A binder at this site had to reconcile different kinds of chemistry, because the largely helical surface mixed basic and acidic side chains with nonpolar ones. Burying a charge costs hydration that a partner must repay, whereas burying a hydrocarbon calls for a close fit. The target was a PIN domain-containing protein from the Terrabacteria group, and the binder was a nanobody.

Target sequence: MTLVNKPARPAITTKDYELAAEFFNTCRRNGVQGSNTDFLICAVAHRRGYSIYTTDKDFENFRSYIPVVLY

Starting nanobody: QVQLQESGGGLVQAGGSLRLSCAASGSGVSIALFDWDRQAPGKQRELVATINGKNTATYADSVKGRFTISRDNAKNTVYLQMNSLKPEDTAVYYCNAEIESYGGRIYTYWGQGTQVTVSS

A model of the two together, with the target as the first chain:
């Protein structure tokens, strides 16, 4: 399960989707794959300054290339 | 309401540098996130750089290593230091600011833009 450190579902904006696409491309160029949902979570968390609480180990791989803050 | 004012644009030769500033003014709210976007004539607007409230930055691949975003929270001002400029960097640069309200709603404010022209 992957959660951000906010108690409600955050509103998702066009700029969140745009950043998620940048994150996807950055990770892909470096040989790291992830789902569109994973990168949207990363984009929302970055743009809001949130930490991500997750059991999904893929987020450790993302941290090498995009700004992911894990609990 | 928040108002954004960009400055620092101009004409510069390729290889040169410029520093853009964007000052937020208004009712004293803290800006959660600043972005710089740019748009060249006939092209779609593109994201250049972001900086969140924790001072963590991201960059478009086309500007990594050449541009640096920073912010001064006491002045509610964001900066874009642009080094090693290329003709491809020619665009109108827009500052964008986001405020997250209670309940998760995002309020977005845009500046009027500042022209950057890089001659070869």
């Amino acid at each position: 399960m992957t959660l951000v450190n906010k108690p409600a579902r955050p509103a998702i904006t066009t700029k969140d989707y745009e950043l998620a696409a940048e994150f996807f491309n950055t990770c892909r160029r470096n040989g790291v794959q992830g789902s569109n949902t994973d990168f949207l979570i990363c984009a929302v968390a970055h743009r809001r300054g949130y930490s991500i609480y997750t059991t999904d180990k893929d987020f450790e791989n993302f941290r090498s290339y995009i700004p992911v803050v894990l609990y | 309401q928040v108002q954004l004012q960009e400055s620092g644009g101009g004409l510069v030769q390729a290889g040169g540098s410029l520093r853009l500033s964007c000052a937020a003014s208004g009712s004293g709210v803290s800006i959660a996130l600043f972005d710089w976007d740019r748009q060249a004539p006939g092209k779609q607007r593109e994201l250049v750089a972001t900086i969140n409230g924790k001072n963590t930055a991201t960059y478009a691949d086309s500007v990594k290593g050449r541009f640096t975003i920073s912010r001064d929270n006491a002045k509610n001002t964001v900066y874009l230091q642009m080094n090693s400029l290329k003709p491809e960097d020619t665009a109108v640069y827009y500052c964008n600011a986001e405020i997250e309200s209670y309940g998760g709603r995002i309020y977005t404010y845009w500046g009027q833009g500042t022209q950057v022209t890089v001659s070869s």

Structures and outcomes alike were computed, without experimental confirmation. Numbering runs sequentially along each chain, not by an antibody scheme. Every mutation was made in the nanobody, and each variant was compared with the template, the best design up to that point.

## Variant 1: N52A

N52A was predicted to be severely damaging. In CDR2, N52 had rested against target H46 and hydrogen-bonded to its backbone. Alanine cannot form that side-chain bond, a plausible reason why the variant could not be placed reliably on the target.

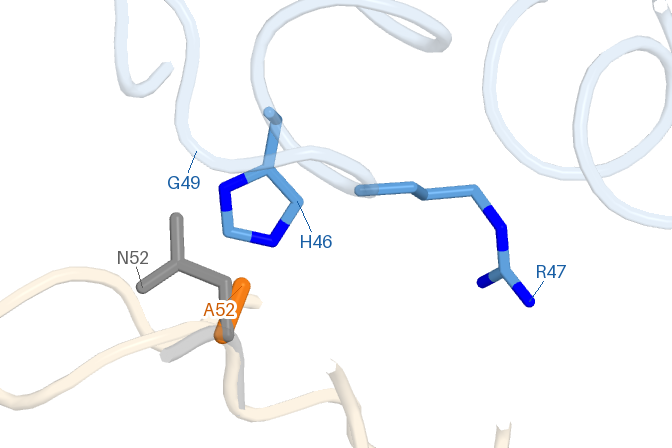
N52A laid onto the template's pose near target H46, R47 and G49, with the old side chain gray, the new one orange and target residues blue. Each close-up shows one of several predicted models, with close polar atoms joined by dashes; the discussion ignores those that don't recur across predictions.

## Variant 2: N96E

N96E scored below the template. N96, in CDR3, had only grazed target K15 and R47. An acid might seem suited to those neighbors, but the binding geometry became uncertain, and the old contacts did not explain why.

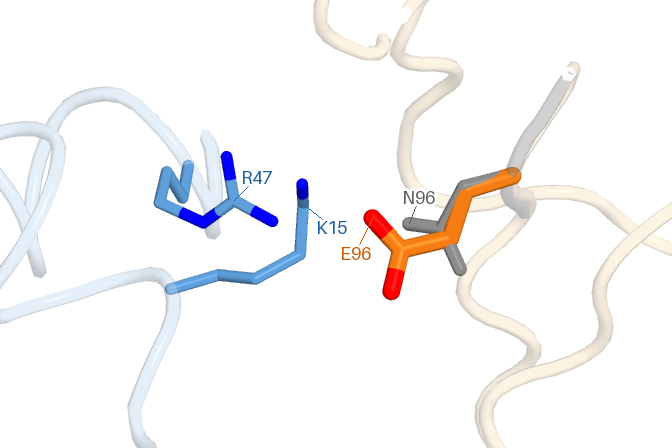
N96E laid onto the template's pose near target K15 and R47.

## Variant 3: G104Y

With G104Y, binding was less likely, by the model. This CDR3 glycine had just brushed target A11, and the variant had no dependable placement. The loop may have needed glycine's flexibility or lacked room for a ring.

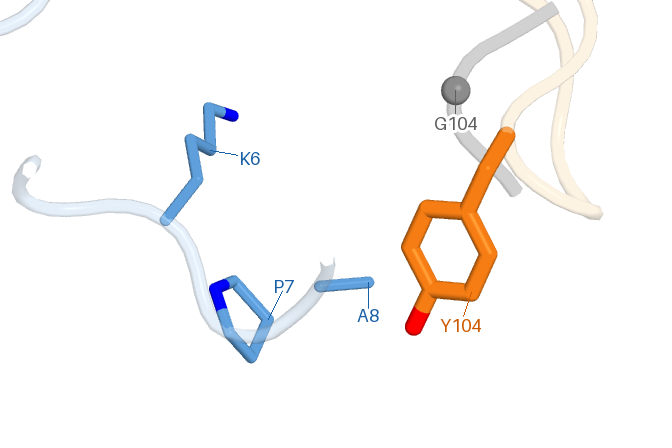
G104Y with target K6, P7 and A8.

## Variant 4: T58V

T58V was expected to enhance affinity. T58, in CDR2, had lain against target F23, H46 and P67; valine kept these neighbors and added target L19. Exchanging a hydroxyl for a methyl probably suited this mostly nonpolar patch, although binder T50 lost its hydrogen bond to target H46. This variant became the template.

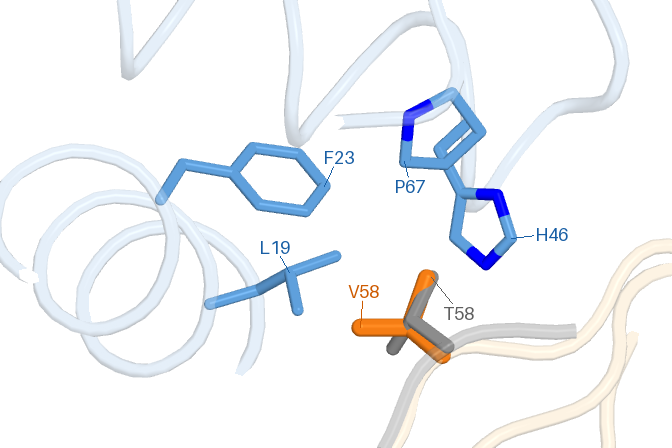
T58V with target L19, F23, H46 and P67.

## Variant 5: R105L

Predicted binding was weaker with R105L. Neither arginine nor leucine at this CDR3 position touched the target consistently. Binder D61 gained contact with target R29, but the contacts left the decline unexplained.

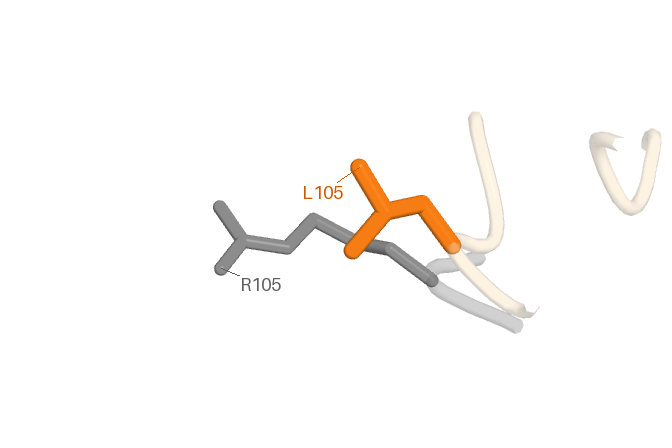
R105L, with no target residue close enough to be drawn.

## Variant 6: N52L

N52L scored far below the template. N52 had hydrogen-bonded to both the backbone and side chain of target H46, and with leucine no trustworthy arrangement emerged. Leucine offers similar bulk without the amide, so this result and N52A together suggested a need for polar bonding.

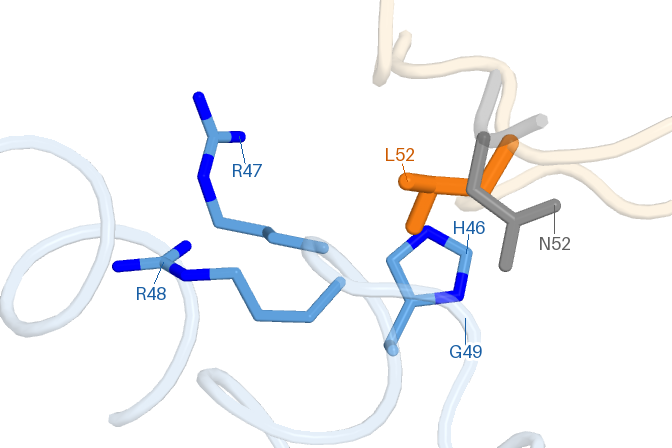
N52L laid onto the template's pose near target H46, R47, R48 and G49.

## Variant 7: E100R

E100R was expected to reduce affinity. In CDR3, E100 had formed a salt bridge with target K6. Arginine instead lay against target R48, which lost its contact with binder I106. Repulsion between the arginines and the displaced packing probably both contributed.

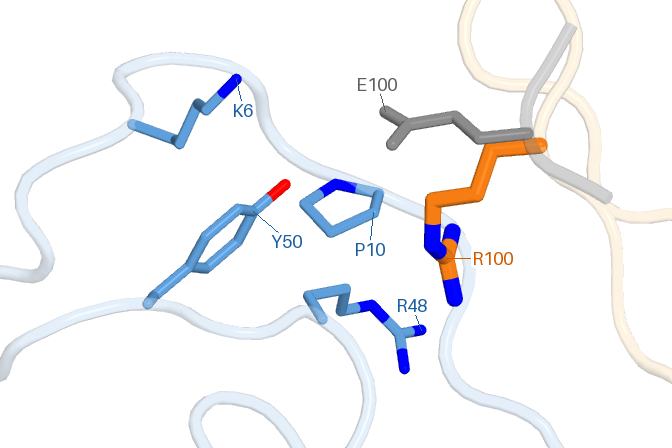
E100R with target K6, P10, R48 and Y50.

## Variant 8: T56R

The model made T56R less likely to bind. The compact CDR2 threonine had nestled against target H46 and P67, whereas arginine reached target V69 instead. The long side chain apparently gave up a close fit for a poorer one.

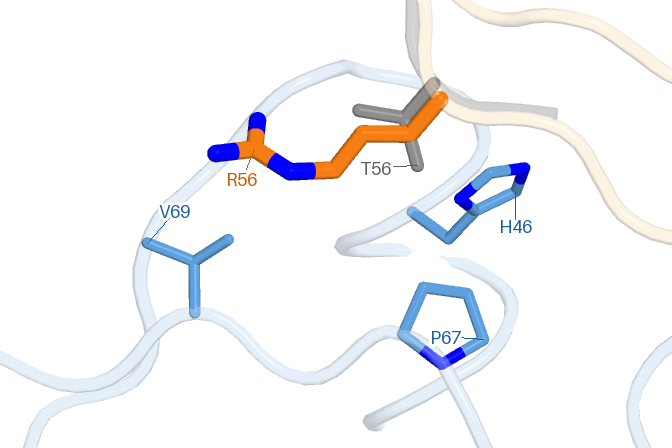
T56R with target H46, P67 and V69.

## Variant 9: E98D

E98D was predicted to be tolerated, with essentially no change. The shorter acid preserved this CDR3 position's salt bridge to target R47, although binder W110 lost contact with target K15. Either length evidently sufficed, and the template kept glutamate.

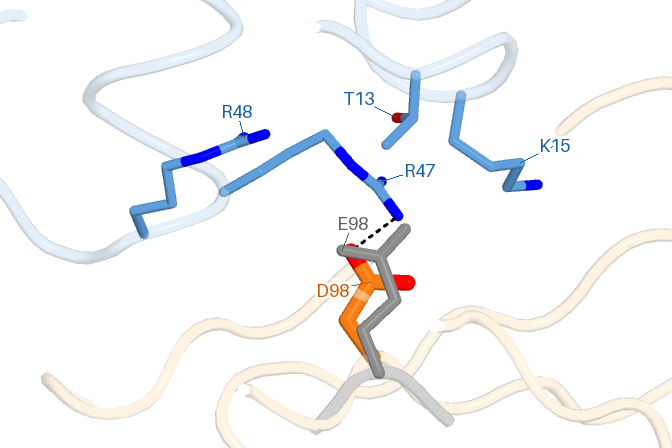
E98D with target T13, K15, R47 and R48.

## Variant 10: L33A

L33A was predicted to be advantageous. Like leucine, alanine at this CDR1 position touched target R47. New hydrogen bonds joined binder T50 to target R47, the backbone of binder T56 to target H46, and binder E98 to target T13. Meanwhile, binder N52 lost its bond to the target H46 side chain, binder D61 its backbone bond to target E22, and binder E100 its bridge to target K6. Removing bulk may have let the surfaces settle into a better fit. The template now carried L33A+T58V.

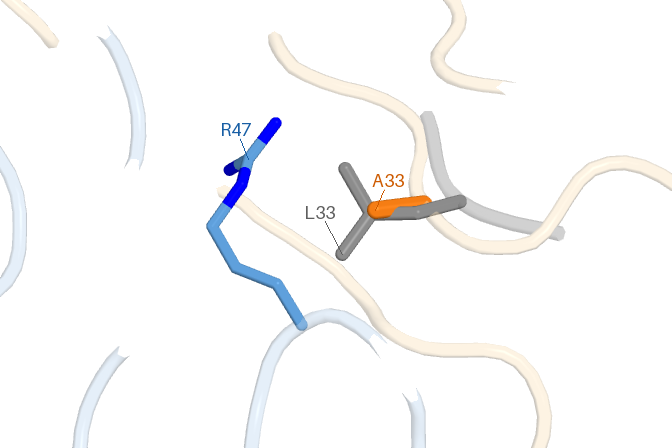
L33A with target R47.

## Variant 11: D35A

Predicted binding was much weaker with D35A. In CDR1, D35 had formed salt bridges with target K15 and R47, which alanine scarcely reached. Binder N96 and W110 gained contact with K15, but this presumably could not replace a carboxylate positioned between the positive charges.

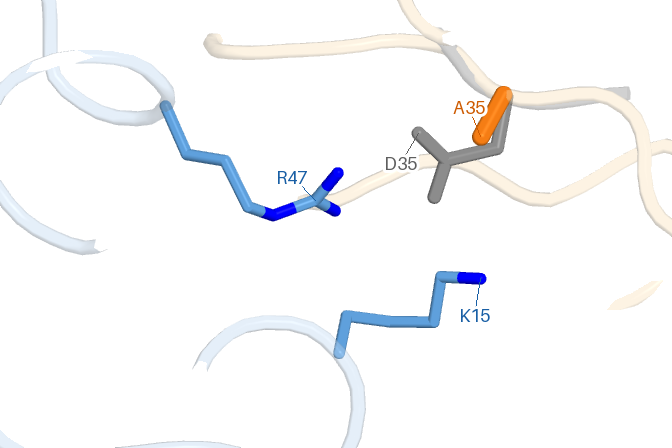
D35A with target K15 and R47.

## Variant 12: V58T

The reversion V58T scored far below the template. Threonine still touched target L19 and F23, but it lost target P67 and exchanged packing against target H46 for a hydrogen bond. The backbone bond from binder T56 to H46 also disappeared. As in variant 4, the patch seemed to prefer a methyl to a hydroxyl.

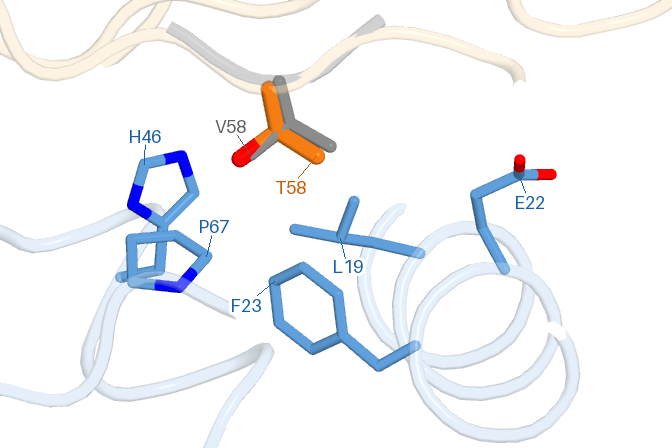
V58T with target L19, E22, F23, H46 and P67.

## Variant 13: E98K

E98K was far less likely to bind, by the model. Despite lying near target D16, E98 had bridged to target R47 and hydrogen-bonded to target T13. Lysine gave no reliable complex, probably because it brought positive charge to a basic region.

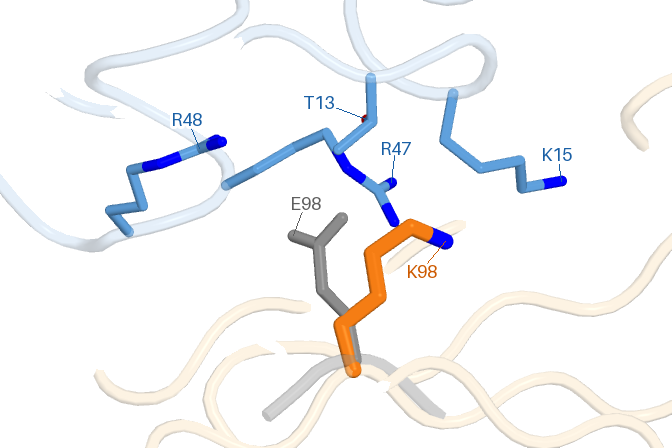
E98K laid onto the template's pose near target T13, K15, R47 and R48.

## Variant 14: E98S

E98S was expected to reduce affinity sharply. Serine hydrogen-bonded to target R47, but the salt bridge and the bond to target T13 were gone, as was binder T56's backbone bond to target H46. Taken with the aspartate and lysine variants, this implied that position 98 needed negative charge beyond mere polarity.

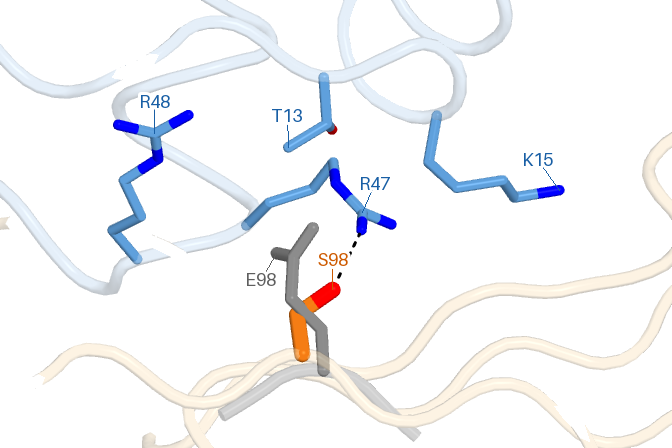
E98S with target T13, K15, R47 and R48.

## Variant 15: D35E

D35E was predicted to be highly damaging. Glutamate retained the salt bridges to target K15 and R47, but it approached the like-charged target E18, and binder T56 lost its backbone bond to target H46. Charge alone thus seemed insufficient at position 35, where the extra methylene probably misplaced the carboxylate.

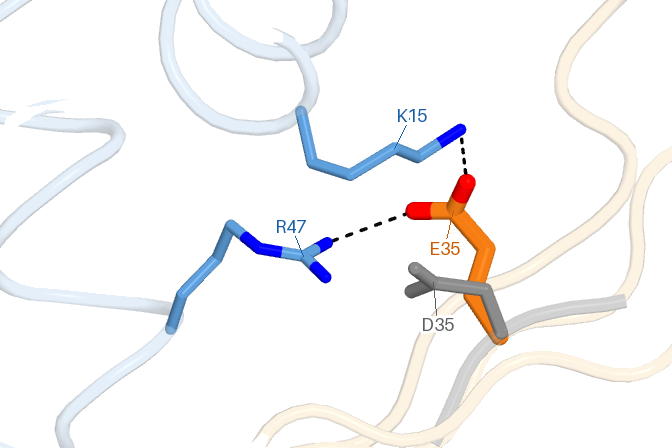
D35E with target K15 and R47.

## Variant 16: V58I

V58I scored below the template. Isoleucine touched the same target residues as valine: L19, F23, H46 and P67. Binder N52 regained a hydrogen bond to H46, while binder T56 lost its backbone bond there. The larger side chain may have nudged CDR2 out of position.

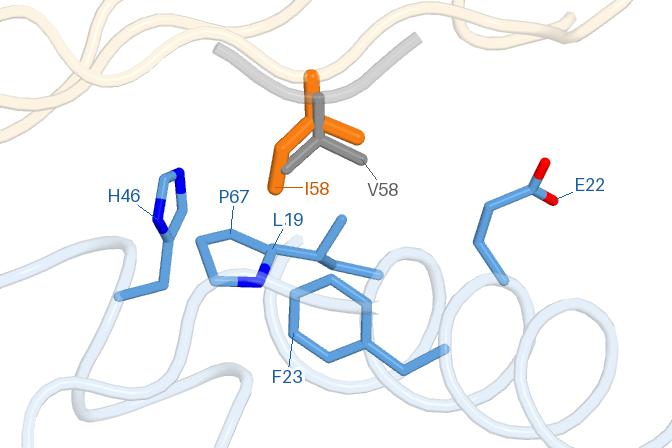
V58I with target L19, E22, F23, H46 and P67.

## Variant 17: T56S

Predicted binding was stronger with T56S. Serine kept threonine's packing and backbone bond with target H46 and added a side-chain hydrogen bond to it. Contact with target P67 lapsed, as did binder K54's packing against target G49. Shedding the methyl perhaps freed the hydroxyl to face the histidine, and the mutation was kept.

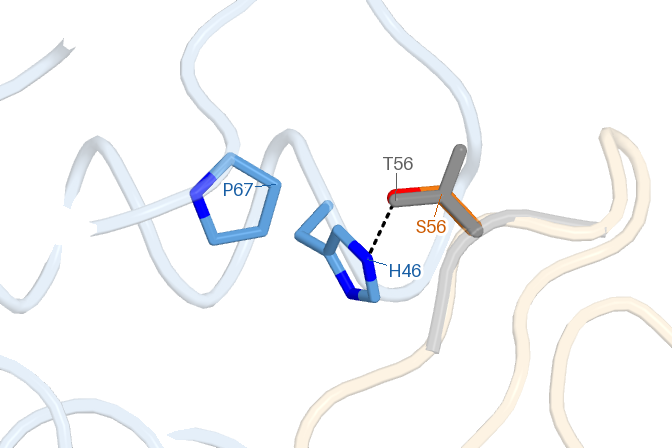
T56S with target H46 and P67.

## The resulting design

The best design was L33A+T56S+T58V. It scored far above the starting nanobody, and its interface was predicted with confidence.

Final sequence: QVQLQESGGGLVQAGGSLRLSCAASGSGVSIAAFDWDRQAPGKQRELVATINGKNSAVYADSVKGRFTISRDNAKNTVYLQMNSLKPEDTAVYYCNAEIESYGGRIYTYWGQGTQVTVSS

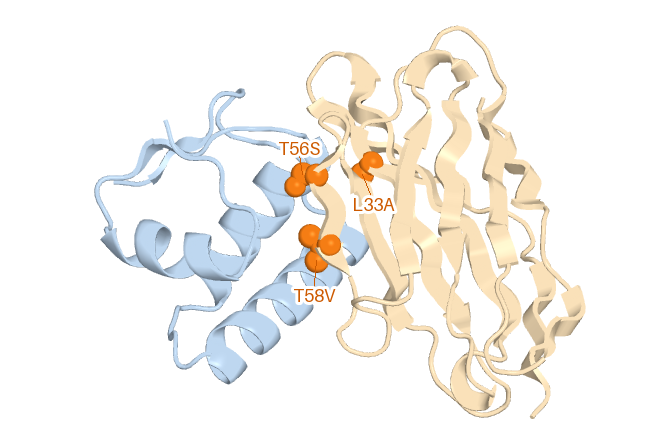
The whole final complex, with the target pale blue, the binder pale orange and the side chains that differ from the start as orange spheres.

The predictions favored acids opposite target K15 and R47: specifically aspartate at binder position 35, and an acid at 98, where either length served when compared. Alanine was preferred to leucine at binder position 33, beside that same arginine. Around target H46, they favored compact polar residues on the binder, asparagine at 52 and serine at 56. The patch formed by target L19, F23 and P67 was best matched by valine at binder position 58, nonpolar but no larger.

The model disfavored removing or lengthening the acid at binder position 35, neutralizing 98, placing positive charge at 98 or 100, and making 52 nonpolar. It also disfavored a long side chain at 56 or a ring at 104, and an extra acid at 96 was a liability despite its basic neighbors. Overall, the predictions favored precisely placed negative charges alongside small, closely fitting side chains.